The target is a DUF5611 domain-containing protein from a Methanomassiliicoccales archaeon.

Target sequence: MMEYDIKRGHFKNIESDGLKDMLTEFFGGYQEDGDTLIANYGAMIEMRVKVLSKSSLVVETKTDTNVSDDVAMDTIRKFNKFLESATGLNSKQRRDRLSKKAKEGKL

Starting nanobody, numbered sequentially along the chain: QVQLVESGGGLVQVGGSLRLSCVVSGSDFGGGNMGWYRQAPGKRREMVADIFLDDSIHYAGSVKGRFTISRDNAKKTSYLQMNNVKPEDTGVYYCRLLFEGPYWGQGTQVTVSS

Computed backbone of the complex, before any changes:
Amino acid sequence: MMEYDIKRGHFKNIESDGLKDMLTEFFGGYQEDGDTLIANYGAMIEMRVKVLSKSSLVVETKTDTNVSDDVAMDTIRKFNKFLESATGLNSKQRRDRLSKKAKEGKL
Amino acid sequence: QVQLVESGGGLVQVGGSLRLSCVVSGSDFGGGNMGWYRQAPGKRREMVADIFLDDSIHYAGSVKGRFTISRDNAKKTSYLQMNNVKPEDTGVYYCRLLFEGPYWGQGTQVTVSS
């Protein structure tokens, strides 16, 4: 389970039907389980996505480890593109923010 | 150029512990899946542990509860903590980054002695 920051000004892109539209665009659809949206794609058997706040998105995945590298890489591309669209942050920016939070826990 | 360098291999007694490290350079460390694989003589390379983009973790059944994978994004380093090692854990251990392609380290030997 991972909590991702949403870039300032980007919450408007996922509110209402925005996140649902992104799941359809990137993964072909979604199911609803309360306030959680569920998708699957490629190696990702299940992805659960929940908006925690205007600044935070929670994602949890279940992944099939028995897929080809090509399927896994395609899944990684789609996942990264979806998260960039939803959060406004690319993979490097998301990891930089996680690293900063870890460092602050040591000071 | 993407480069992965393993270290920390060596001789360890049955029931002992060993920590492997893998330093990644030349790539977006956090943009892909990071894992450890191993190969015993005469056998295929097999997955030991993987960390996916969302930090979800998967272990081979044979190491679950004994090995722990982790990563330090600031140091671009993955770790494999091997506890309660068994003779079947002997082999060459490879780290792997799966991102725009599969990238492999050159491997580090782990030998479990009785």

All structures and outcomes described here are computed predictions, and none has been tested by experiment.

The first step, L53F in the binder's CDR2, is computed to be strongly favorable. Leucine lies against the target's helical residues I76 and F79, while its backbone hydrogen-bonds to target R95. Phenylalanine keeps these contacts and also reaches T63 on a target strand, suggesting that the broader ring better fills the space between helix and strand. Elsewhere, binder D54 gains a hydrogen bond to target T63, and binder N33 and L98 lose contact with target I76. This variant becomes the template, the best design so far, on which the next mutation is made.

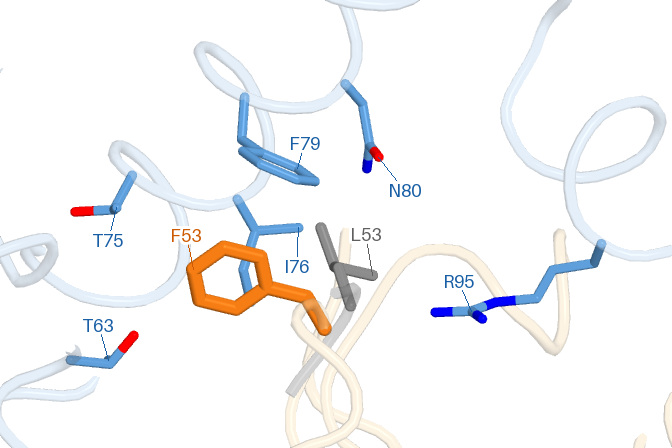
L53F, with the old side chain in gray, the new one in orange, and target T63, T75, I76, F79, N80 and R95 in blue. Each close-up shows one of several predicted models, with close polar atoms joined by dashes; the text follows the consensus of the predictions, so the two can differ.

E100D, in CDR3, is computed to be favorable. The mutation keeps the negative charge and shortens the side chain by one methylene group. Both glutamate and aspartate only graze target M73, so the contacts do not explain the gain. The template now carries L53F and E100D.

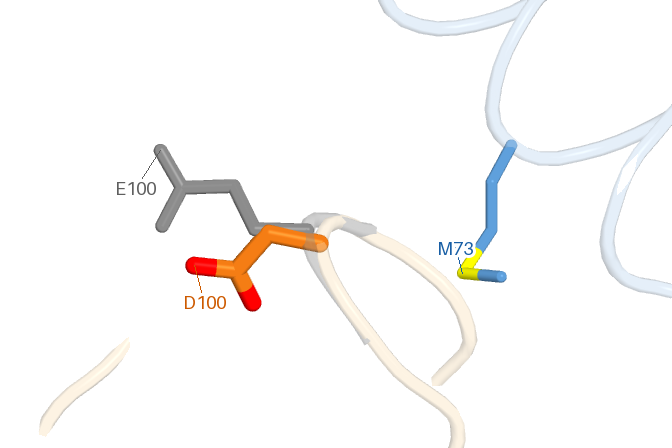
E100D beside target M73.

In CDR2, F52A is computed to be strongly unfavorable. The template's phenylalanine rests on target T63 and T65, where a strand gives way to a loop. Alanine makes no lasting contact with the target, and binder D55 also loses its packing against target M2. Threonine is polar but has a methyl group on which a ring can lie, and alanine is probably too short to cover this surface. F52 stays.

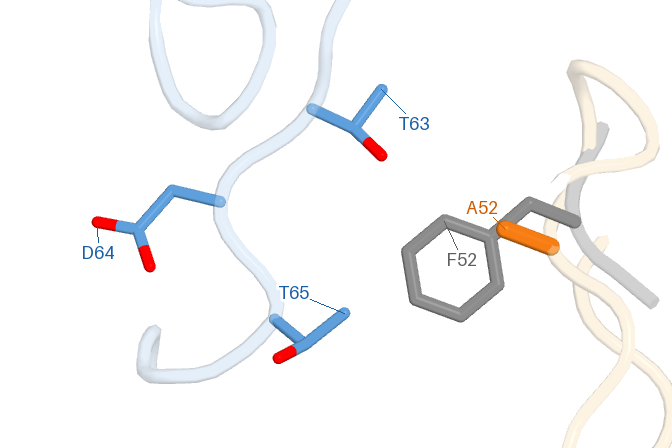
F52A with target T63, D64 and T65.

The next step, F53V, is computed to be strongly unfavorable. In the current template, F53 nestles among target M44, T75, I76 and F79 and keeps its backbone hydrogen bond to target R95. With valine, the binder cannot be placed reliably on the target. Hydrophobic character alone appears insufficient here, since a short, β-branched side chain is unlikely to span the patch that the ring covers. The template keeps F53.

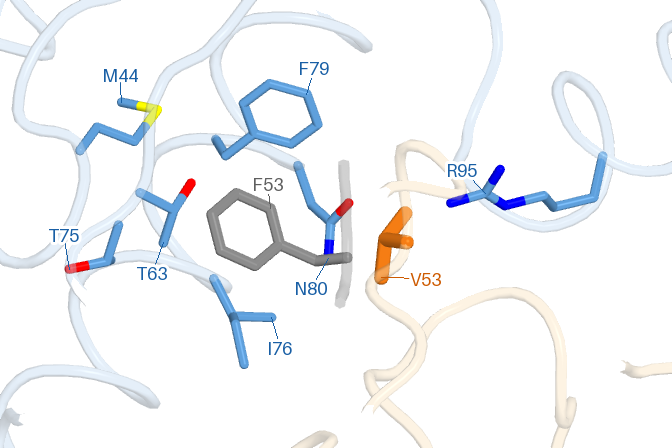
F53V laid onto the template's pose, with target M44, T63, T75, I76, F79, N80 and R95.

D100S is computed to be strongly unfavorable as well, and is discarded. Although the aspartate does no more than brush target M73, replacing it with a small neutral alcohol leaves the binder without a well-defined position. So light a contact cannot account for the loss. The carboxylate may instead matter through its charge or its influence on the shape of CDR3.

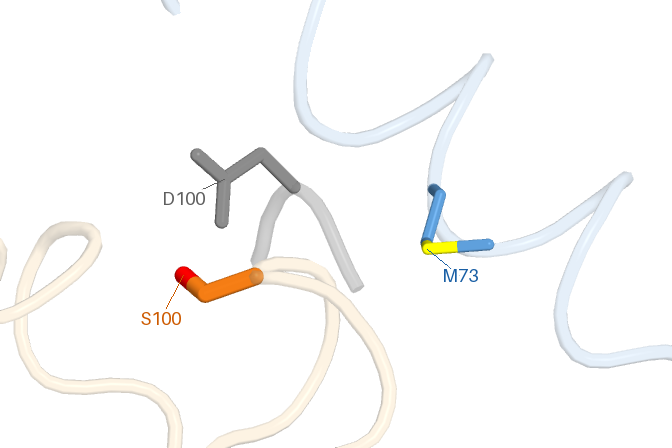
D100S superimposed on the template's pose, near target M73.

Removing the same side chain altogether, with D100G, is computed to be strongly unfavorable. The binder docks in a different arrangement, where residue 100 exchanges its glancing contact with target M73 for a backbone hydrogen bond to target N40. Glycine removes the charge and frees the backbone, either of which could unsettle the loop. The new hydrogen bond belongs to a poorer predicted complex, and D100 is retained.

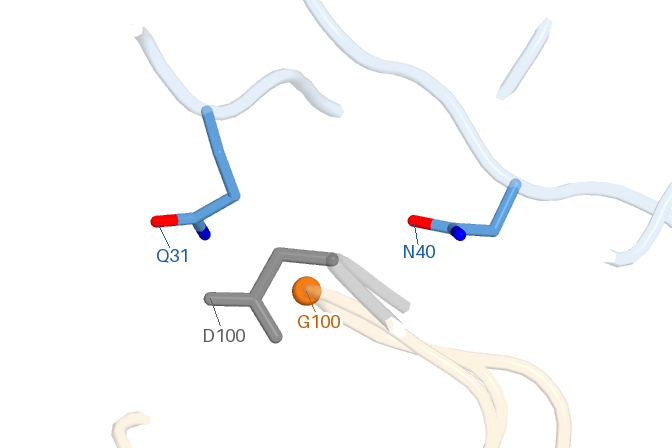
D100G with target Q31 and N40, the template binder laid onto the variant's pose.

With D100V, the outcome is again computed to be strongly unfavorable. A nonpolar side chain might seem a natural partner for target M73, at whose edge the aspartate sits, yet no dependable binding arrangement emerges. A nearby methionine is apparently not enough to make this a hydrophobic position. The template is unchanged.

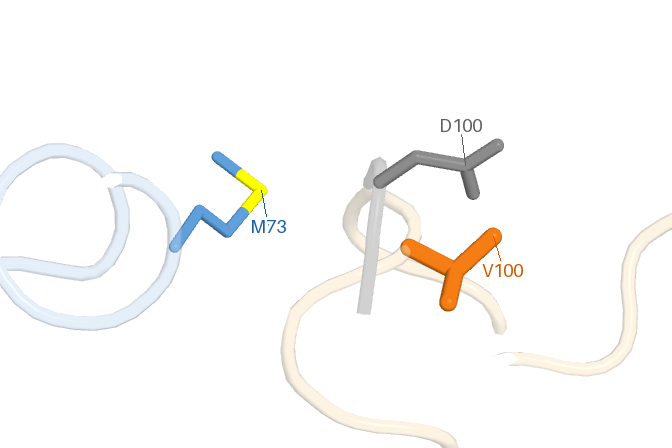
D100V placed on the template's pose, beside target M73.

F53Y, which adds a hydroxyl to the CDR2 ring, is computed to be unfavorable. Tyrosine preserves the packing against target I76 and F79 and the backbone hydrogen bond to target R95. It also touches and hydrogen-bonds to target T63, but gives up phenylalanine's contacts with target M44 and T75. The polar tip may steer the ring away from those residues, at a cost that the added hydrogen bond does not repay. Phenylalanine remains.

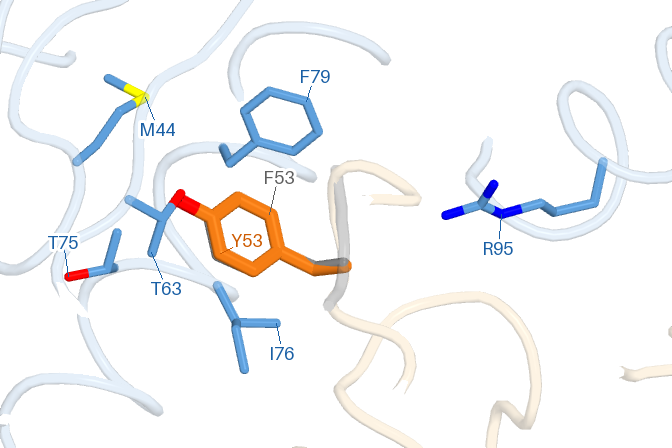
F53Y among target M44, T63, T75, I76, F79 and R95.

In CDR3, G101I is computed to be unfavorable. Isoleucine, for all its bulk, only skims target M73, as glycine does, and the differences appear elsewhere. Binder D28 gains a salt bridge with target R95, and binder N33 meets target I76 again. Meanwhile, binder D54 stops packing against target T61, and binder D55 loses both its contact with target M2 and its salt bridge with target R95. The binder seems to shift in favor of CDR1 at the expense of CDR2, and the mutation is not kept.

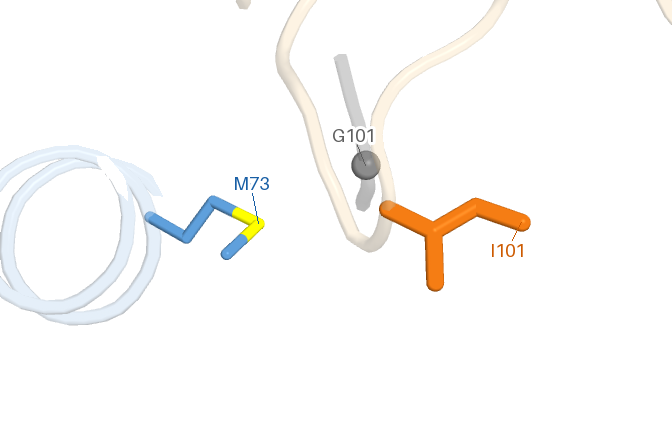
G101I next to target M73.

The CDR2 mutation D54H is computed to be strongly unfavorable. Aspartate lies against target T61 and hydrogen-bonds to both T61 and T63 on the target strand. Histidine retains the packing and the bond to T63, but loses the bond to T61. A compact carboxylate is plausibly better suited to bridging neighboring threonines than a larger, mostly neutral ring, and the lost charge may also contribute. D54 stays in the template.

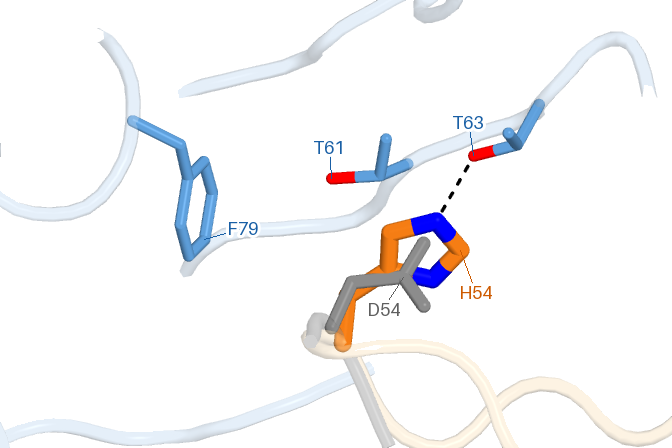
D54H with target T61, T63 and F79.

G32M, a step in CDR1, is computed to be strongly unfavorable. Glycine makes only marginal contact with target I76, and the methionine variant has no reliably predicted position on the target. There may be no room for a long side chain, or the loop may need a backbone conformation that glycine adopts more readily. The template keeps its glycine.

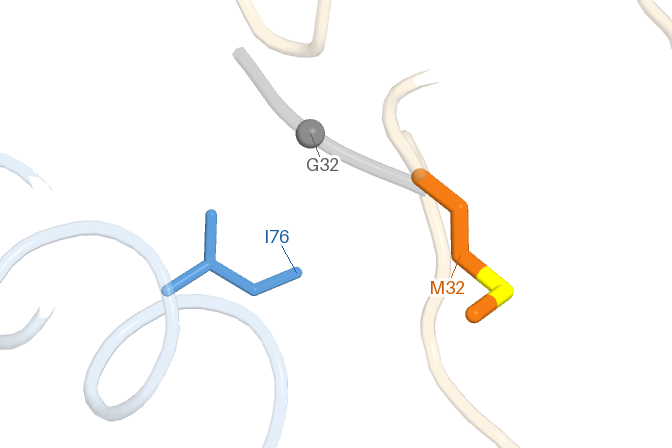
G32M overlaid on the template's pose, near target I76.

Back in CDR2, F53S is computed to be strongly unfavorable and is set aside. Serine offers almost none of the nonpolar surface that phenylalanine presents to target M44, T75, I76 and F79, and the binder's placement becomes uncertain. The backbone hydrogen bond to target R95 is in principle still possible, which suggests that side-chain packing is what anchors this position.

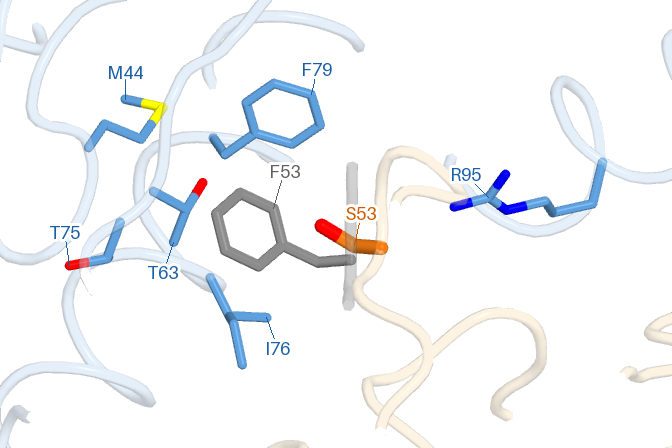
F53S laid onto the template's pose, with target M44, T63, T75, I76, F79 and R95.

Placing a charge at the same position, with F53D, is also computed to be strongly unfavorable. No convincing docking remains. Target R95 is close, but the template's residue 53 binds it through the backbone, while the side chain faces the largely nonpolar patch around target I76 and F79. A carboxylate there would probably have to shed its water for little return. F53 is kept.

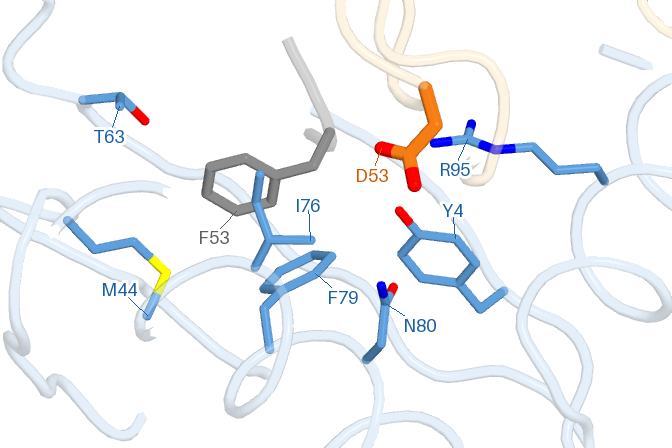
F53D on the template's pose, with target Y4, M44, T63, I76, F79, N80 and R95.

D100F is computed to be strongly unfavorable. In place of the aspartate's faint contact with target M73, phenylalanine lies against the target's G29, Y30 and Q31 and forms a backbone hydrogen bond to target N40, with the binder docked differently. Richer contacts at one residue need not mean a better complex. Serine, glycine, valine and phenylalanine differ widely in size, but all lack the charge shared by aspartate and glutamate, so that charge may help maintain the template's pose. D100 remains.

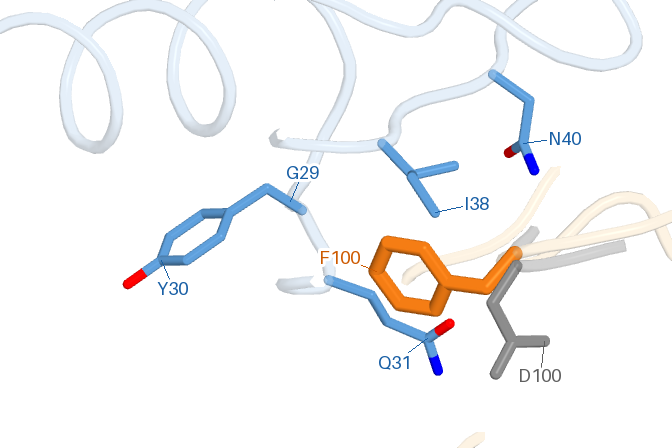
D100F with target G29, Y30, Q31, I38 and N40, the template binder laid onto the variant's pose.

The mutation D55Y, in CDR2, is computed to be unfavorable. Aspartate rests against target M2 and forms a salt bridge with target R95, whereas tyrosine finds no stable partner. Binder F53 also loses contact with target T75. The binder's framework R71 no longer sits close to the like-charged target R95, but any relief from repulsion seems too small to offset the losses. The template is left as it is.

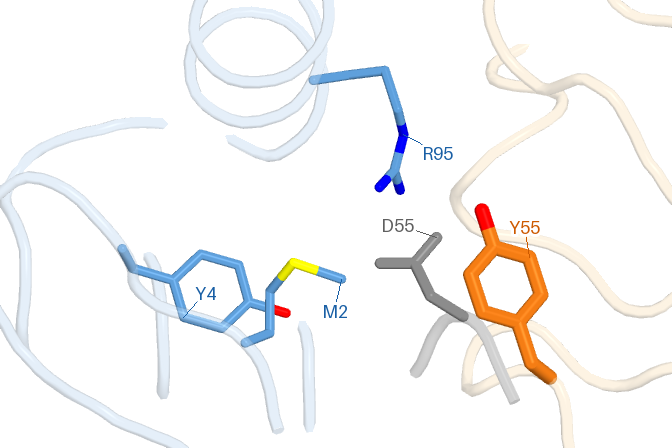
D55Y with target M2, Y4 and R95.

At the base of CDR3, R96N is computed to be strongly unfavorable. The template's arginine forms a salt bridge with D69 on a target helix. Asparagine has neither the charge nor the reach to reproduce it, and the variant cannot be docked with confidence. The ion pair likely helps position CDR3 against the helix, and R96 is retained.

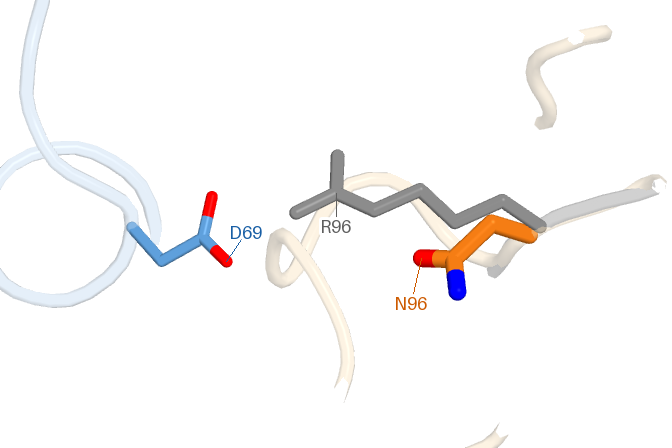
R96N superimposed on the template's pose, with target D69.

D55S is computed to be unfavorable and is not carried forward. Serine keeps neither the aspartate's packing against target M2 nor its salt bridge with target R95. Binder G31 also loses its backbone hydrogen bond to target N80, and binder D54 its packing against target T61, although binder R71 is again clear of target R95. Since a small and a large neutral residue both fall short, the negative charge is probably what matters at position 55.

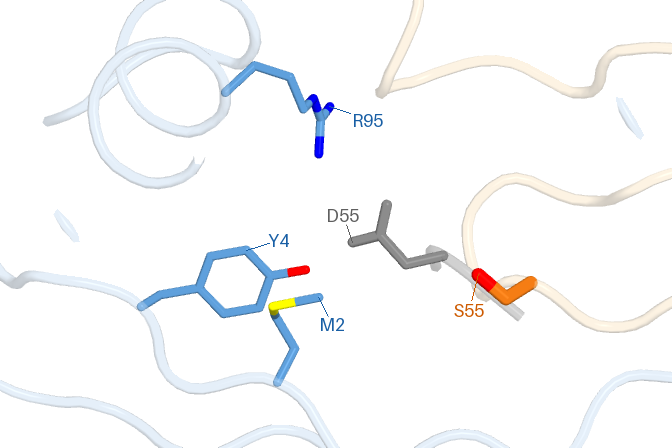
D55S with target M2, Y4 and R95.

The best design overall carries L53F and E100D, a combination computed to be strongly favorable relative to the starting nanobody, and its interface is predicted with confidence.

Final sequence: QVQLVESGGGLVQVGGSLRLSCVVSGSDFGGGNMGWYRQAPGKRREMVADIFFDDSIHYAGSVKGRFTISRDNAKKTSYLQMNNVKPEDTGVYYCRLLFDGPYWGQGTQVTVSS

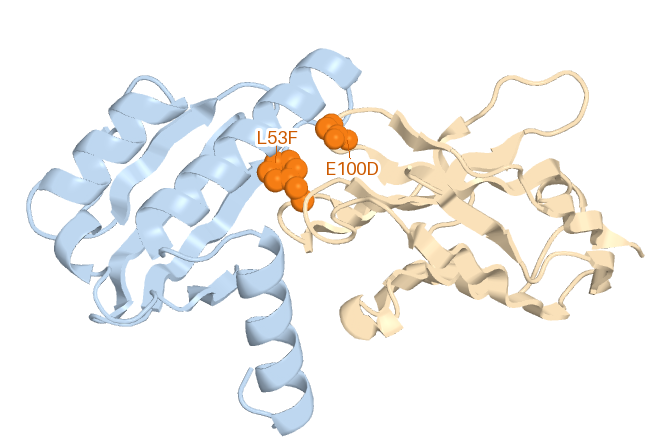
The whole final complex, with the target in pale blue, the binder in pale orange, and the side chains of binder F53 and D100 as orange spheres.

Against this target, the predictions favor a binder whose CDR2 combines aromatic packing with well-placed acids. Position 53 is best served by a large nonpolar ring against target M44, T75, I76 and F79: phenylalanine is preferred to tyrosine, and greatly preferred to leucine, valine, serine or aspartate. Beside it, the favored residues are phenylalanine at 52 to cover target T63 and T65, aspartate at 54 to bridge target T61 and T63, and aspartate at 55 to pair with target R95.

In CDR3, the predictions favor arginine at 96, opposite target D69, and an acid at 100, preferably aspartate, despite its minimal contact. The modelled interface also includes binder L98, F99 and P102 along the helical surface formed by target D69, M73 and I76, and hydrogen bonds from CDR1 to target N80, S91 and R95, although no step mutates the binder residues involved. The changes to avoid are shrinking the CDR2 rings, adding polarity at 53, removing the charges at 54, 55, 96 or 100, and putting bulky side chains in place of the binder's G32 or G101.